Side-chain choices in a nanobody against ferredoxin

The starting design is a 117-residue nanobody modelled against ferredoxin from an uncultured Thiodictyon species, which it meets with its CDR2 and CDR3 loops and part of its framework. All structures and outcomes here are computed, not measured.

Target sequence: MIQKVEVDVPTCIGCGTCWVVCPDTFREVEVGEEYKAGTTGRLAAEKQLREVAEGCPSLSIALFDDTGVEVFPTEARREELRQRLQW

Starting nanobody: DVQLVESGGGVVQPGGSLRLSCVASGYTSSDHMVGWYRQAPGKEREKVAHIFVYGITRYADSAKGRFTISRDESKNTVYLQMNSLRPEDTAAYYCRAIDAYTLESYWGQGTLVTVSS

The predicted pose of the binder on its target:
Amino acid sequence: MIQKVEVDVPTCIGCGTCWVVCPDTFREVEVGEEYKAGTTGRLAAEKQLREVAEGCPSLSIALFDDTGVEVFPTEARREELRQRLQW
Amino acid sequence: DVQLVESGGGVVQPGGSLRLSCVASGYTSSDHMVGWYRQAPGKEREKVAHIFVYGITRYADSAKGRFTISRDESKNTVYLQMNSLRPEDTAAYYCRAIDAYTLESYWGQGTLVTVSS
């Protein structure tokens, strides 16, 4: 079902979790004087991809199904983030 | 609010060693990235070393083999052990942390390292 993964680099905080936990799909990249997440072009198992995306503190990992629909982050998760940031 | 206080800077001879400390307080989450940066007079601030989740570390080329970043969770402190210091390491050294809960980045005030004979 998951056919594409994207990282929203501007919002990525560079915590390292995704590329440490799931190096099959994620890698570190240097952006200026920061490390941020990038993709390898390979897809790990869908369960692992969902776990990593759920764990991203800034919800910077987007998952898309085979029809091109963004299946994560969900609106519920985006709302949780807004509440945590007191927006 | 996160507060970061660096210490351990000073004047040393080439080939000497210093250990910098970055003491943190006020984290909302225990999950955070900490990095050391430096800025020499007239130069842009540059990254030196980072410590990520699970103790994974990364070093700028200029630091590899000479500097070691480490963390003591019980003291909320990140260290930068600097060995084999060279005059080009002279700079103000800053620690930076990102709180994974608030998503905010924080900088310390800096500590000065001078390497000269």

Numbering is sequential along each chain, not by an antibody scheme. In CDR2, Val53, Tyr54 and Ile56 gather around target Val20, while His50, Phe52 and Arg58 lie against target Tyr35. In CDR3, Ile98, Ala100 and Leu103 cover a patch around target Ile13 and Pro57. Binder Lys47, Arg58 and Arg96 form salt bridges with target Glu30, Glu28 and Glu34, respectively. This design is the initial reference, and any design that improves on the reference replaces it.

According to the prediction, V53I makes the binder worse at holding the target. Val53 rests against target Thr17 and Val20, and isoleucine adds just one carbon. The variant cannot be placed reliably, so its contacts offer no explanation.

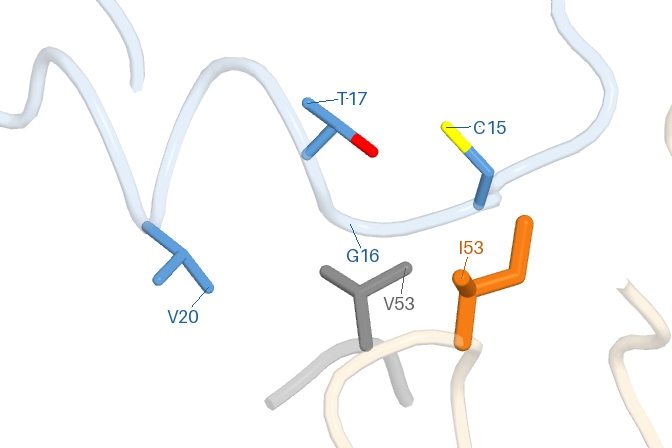
V53I beside target Thr17 and Val20, with the old side chain gray, the new one orange and target residues blue. Dashes in these pictures mark polar contacts in a single prediction; a bond that most other predictions lack is treated as absent in the text.

In this binder, V53A with R96L greatly reduces predicted binding. Alanine offers less surface to target Thr17 and Val20, and leucine cannot form the salt bridge to target Glu34. No dependable pose emerges, and either substitution could be responsible.

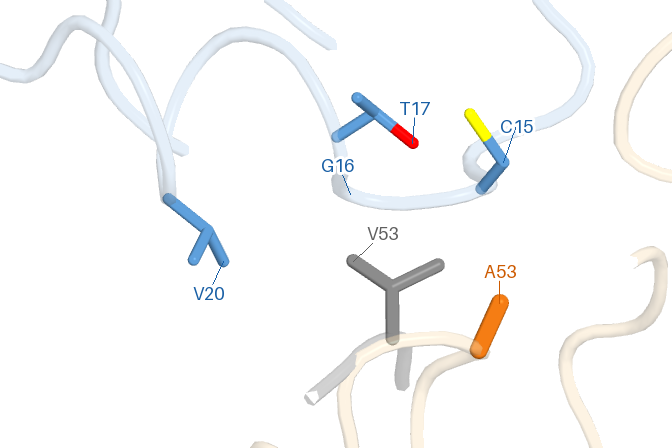
V53A laid onto the reference pose, near target Thr17 and Val20.

The computed affinity conferred by M33R with Y59L falls far below that of the reference. Met33, in CDR1, only grazes target Ile13, Gly14 and Cys15, as Tyr59 does target Tyr35. A long, charged arginine may suit that uncharged loop poorly, but the pose is uncertain and the two effects cannot be separated.

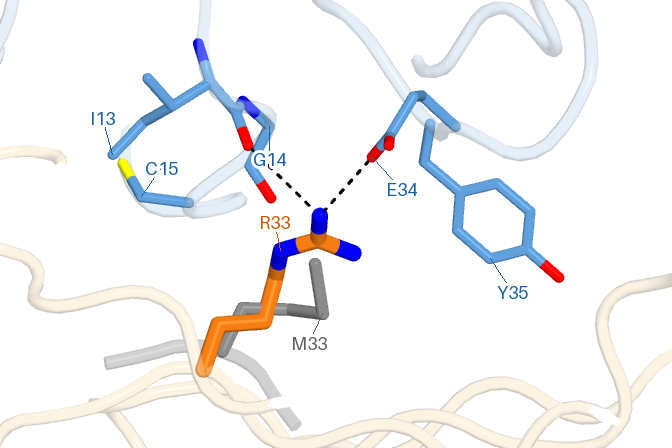
M33R with target Ile13, Gly14, Cys15, Glu34 and Tyr35.

The form carrying Y54R and R96E is expected to grip the target much less tightly. Its placement is unresolved. The aromatic ring beside target Val20 is gone, and the positive partner of target Glu34 becomes negative, plausibly turning attraction into repulsion.

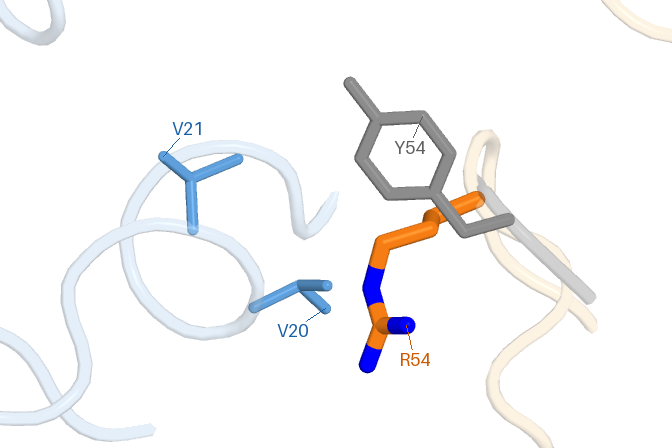
Y54R laid onto the reference pose, near target Val20 and Val21.

R58Y is predicted to make the binder far worse at holding the target. Arg58 pairs with target Glu28 while lying against target Tyr35. Tyrosine offers bulk without the charge, so the missing salt bridge is a likely cause, though no reliable pose confirms it.

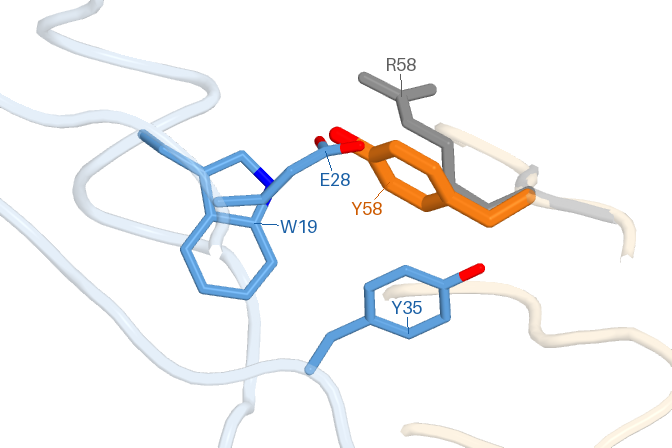
R58Y laid onto the reference pose, with target Trp19, Glu28 and Tyr35.

M33S sharply reduces modelled binding and leaves the pose undefined. Methionine's slight contact with target Ile13, Gly14 and Cys15 hardly explains so large an effect. It may fill space or support the binder's own loops in a way that small, polar serine cannot.

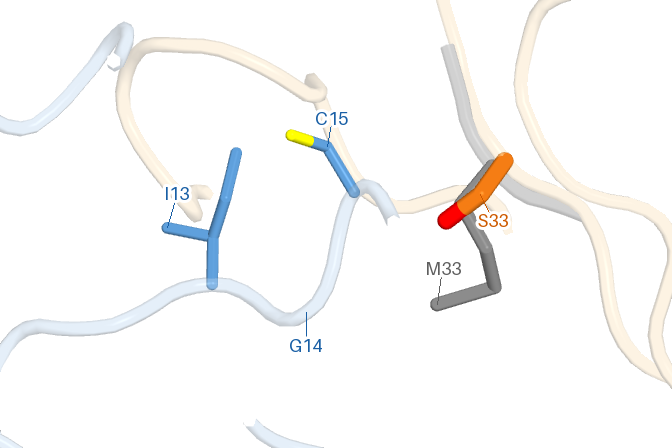
M33S laid onto the reference pose, beside target Ile13, Gly14 and Cys15.

With R58G and A100R, predicted affinity trails that of the reference by a wide margin. Glycine removes the side chain that pairs with target Glu28, while arginine brings bulk and charge to where Ala100 meets target Pro57. Either could matter, and the variant has no trustworthy placement.

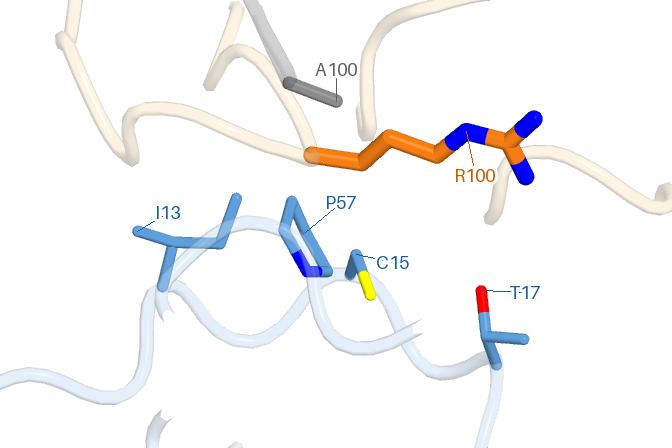
A100R laid onto the reference pose, near target Cys15 and Pro57.

The form with I56L and T102V is predicted to grip the target more tightly. Leu56 keeps the contact with target Val20, and Val102, like the threonine before it, only brushes target Leu85. The differences appear elsewhere: binder Met33, Tyr37 and Ile98 now pack against target Cys15, Glu33 and Gly14, respectively, while binder Lys47 loses its packing against target Glu30. This suggests a subtle resettling of the interface, which cannot be credited to either substitution alone. Both enter the new reference.

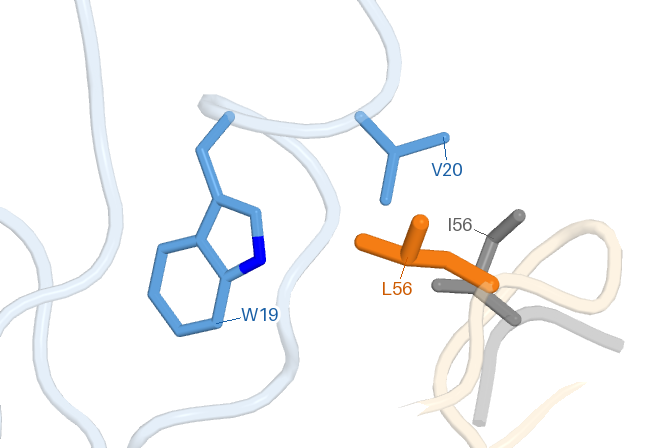
I56L beside target Trp19 and Val20.

According to the prediction, L103D leaves the binder much worse at holding the target. Leu103 nestles among target Ile13, Pro57, Ser58 and Leu85, whereas the aspartate variant finds no clear pose. Burying a short, charged side chain in this largely nonpolar patch is probably costly.

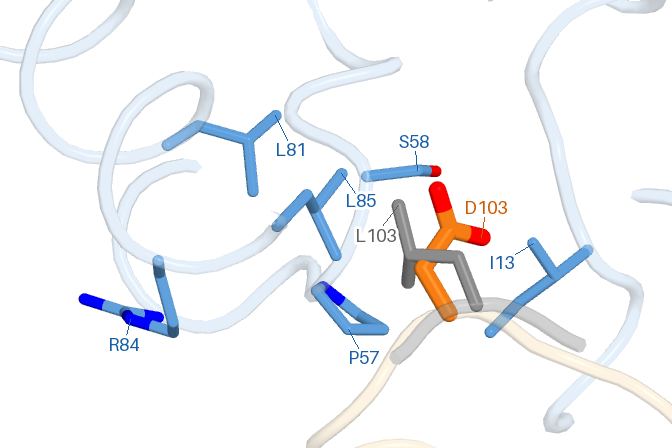
L103D among target Ile13, Pro57, Ser58 and Leu85.

Together, V53L and L103S greatly reduce computed binding. Leucine changes the branching next to target Thr17 and Val20, and serine withdraws nonpolar surface from the patch around target Ile13. The latter would fit the L103D result, but the complex is poorly defined and neither substitution is isolated.

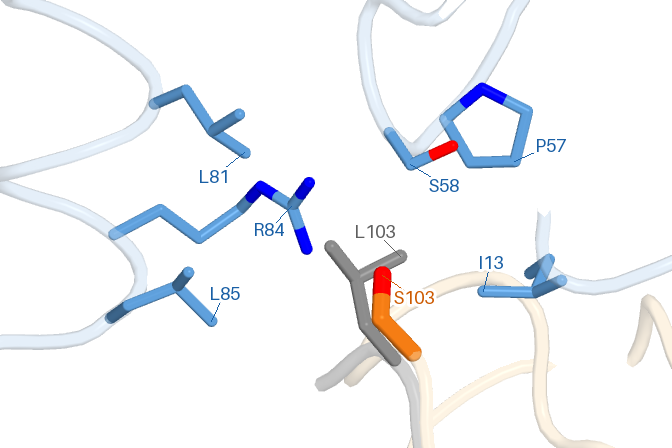
L103S among target Ile13, Pro57, Ser58 and Leu85.

The expected affinity conferred by V53Y lies far below that of the reference. An aromatic ring may be too large for the space valine occupies against target Thr17 and Val20, although there is no reliable pose in which to check.

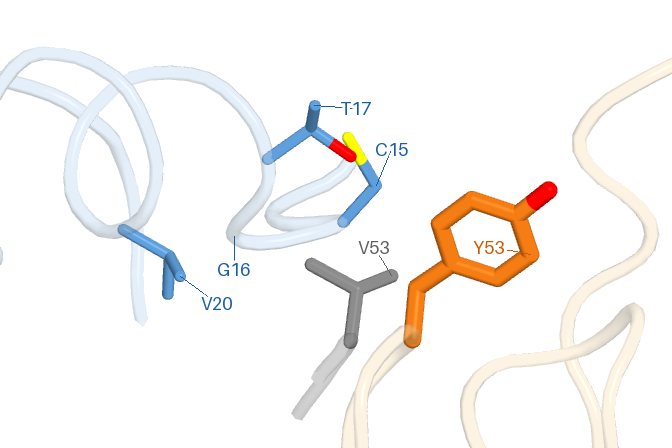
V53Y near target Cys15, Gly16, Thr17 and Val20.

The V53I form, now built on I56L and T102V, grips the target more tightly in the prediction. Ile53 keeps valine's contacts with target Thr17 and Val20, and neighbouring binder Phe52 gains one with target Gly16. The same substitution is unfavourable in the starting design, so its effect appears to depend on background, perhaps because the resettled interface accommodates the extra carbon. This design becomes the reference.

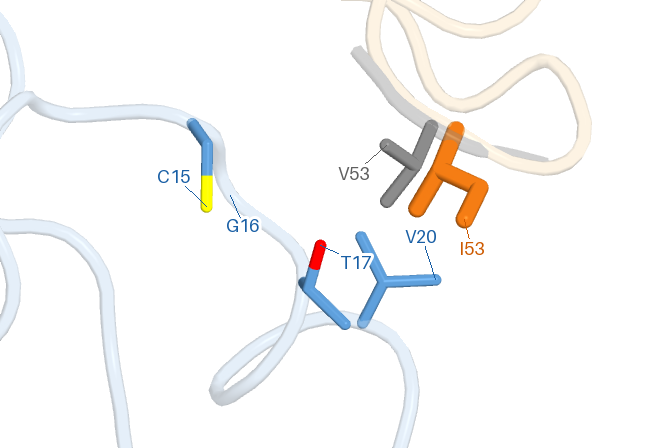
V53I with target Cys15, Gly16, Thr17 and Val20.

R58Q makes the modelled binder far worse at holding the target. Glutamine gives up the salt bridge to target Glu28 and the packing against Tyr35, instead hydrogen bonding to target Trp19 and touching Val20. The pose shifts: binder Lys47 trades target Glu30 for Glu28, and binder Glu44 approaches the like charge of target Glu30. Binder Tyr37 and His50 also lose their holds on target Glu33 and Tyr35. Taken with the other replacements here, this suggests that Arg58 fixes the binder's orientation.

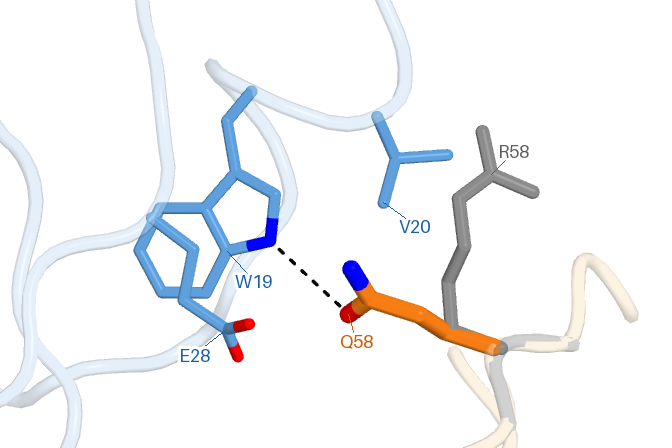
R58Q with the old binder laid onto the new pose, near target Trp19, Val20 and Glu28.

In this binder, Y54A with Y101F strongly reduces predicted binding. Phe101 preserves both the packing and the backbone hydrogen bond with target Arg84. Ala54, however, scarcely reaches target Val20, and binder Ile53 and Ile98 lose their packing against target Val20 and Gly14, respectively. The contacts point toward Y54A, without excluding a role for Y101F.

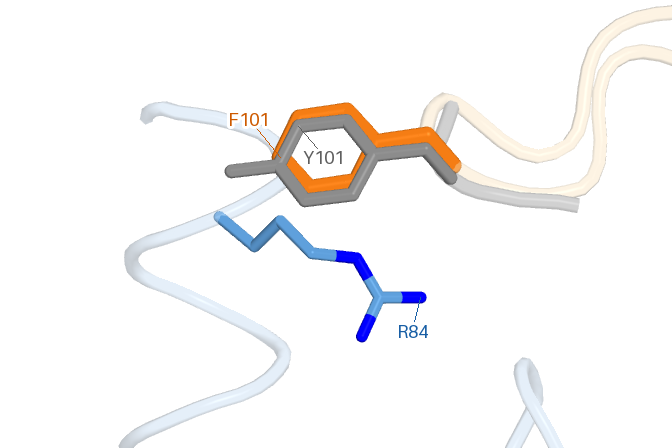
Y101F beside target Arg84.

The computed affinity conferred by A100E exceeds that of the reference. Glu100 retains alanine's contact with target Pro57 and also reaches target Cys15, although binder Ile98 no longer packs against target Gly14. No new salt bridge appears, so the benefit may come from packing by the longer side chain. A100E is carried into the reference.

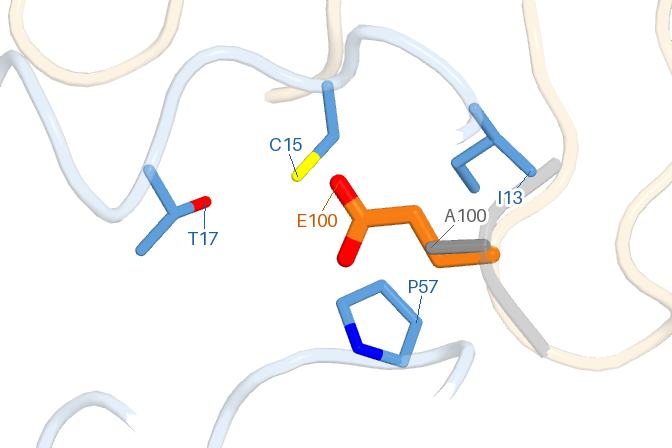
A100E near target Ile13, Cys15, Thr17 and Pro57.

The M33S form of this reference is predicted to grip the target much less tightly. Met33 now lies against target Cys15, a contact serine is probably too short to keep, and again the variant cannot be placed with confidence.

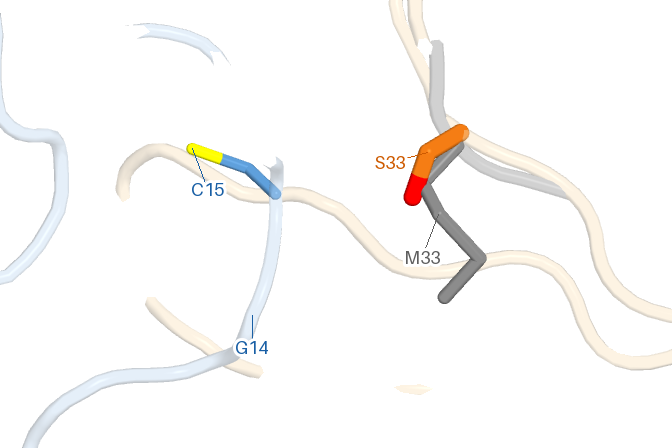
M33S laid onto the reference pose, beside target Gly14 and Cys15.

The best design overall combines V53I, I56L, A100E and T102V. It fares far better than the start in the predictions, and its interface is modelled with moderate confidence.

Final nanobody: DVQLVESGGGVVQPGGSLRLSCVASGYTSSDHMVGWYRQAPGKEREKVAHIFIYGLTRYADSAKGRFTISRDESKNTVYLQMNSLRPEDTAAYYCRAIDEYVLESYWGQGTLVTVSS

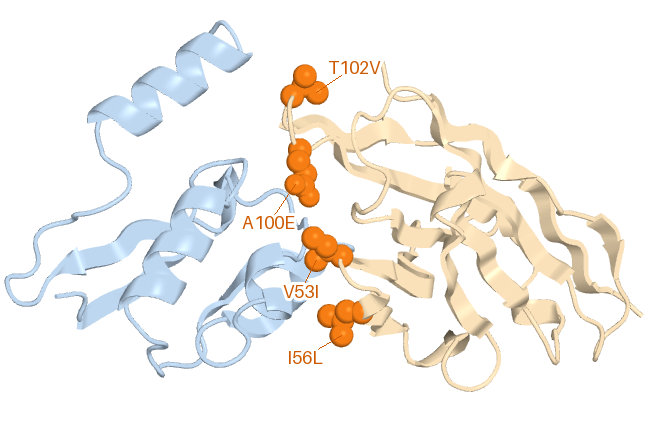
The whole final complex, with the target pale blue, the binder pale orange and side chains that differ from the start as orange spheres.

Against this ferredoxin, the predictions favour positive charges facing the acidic strands, with binder Lys47, Arg58 and Arg96 opposite target Glu30, Glu28 and Glu34. The evidence is most direct for Arg58. Nearby, binder Tyr37 hydrogen bonds to the backbone of target Glu33, and the rings of binder His50 and Phe52 meet target Tyr35, although these positions are never varied.

The predictions also favour closely fitted nonpolar surfaces. Around target Val20, that means binder Tyr54 and Leu56, with Ile53 preferred once Leu56 and Val102 are present. Around target Ile13, Cys15 and Pro57, it means binder Met33, Ile98 and Leu103, joined by the reach of Glu100, while binder Tyr101 holds target Arg84. The changes to avoid are removing the charge at 58, placing tyrosine at 53, shrinking 33 to serine and putting aspartate at 103. Replacing Tyr54 or Arg96, or placing arginine at 100, also looks unfavourable, though only on the evidence of paired substitutions.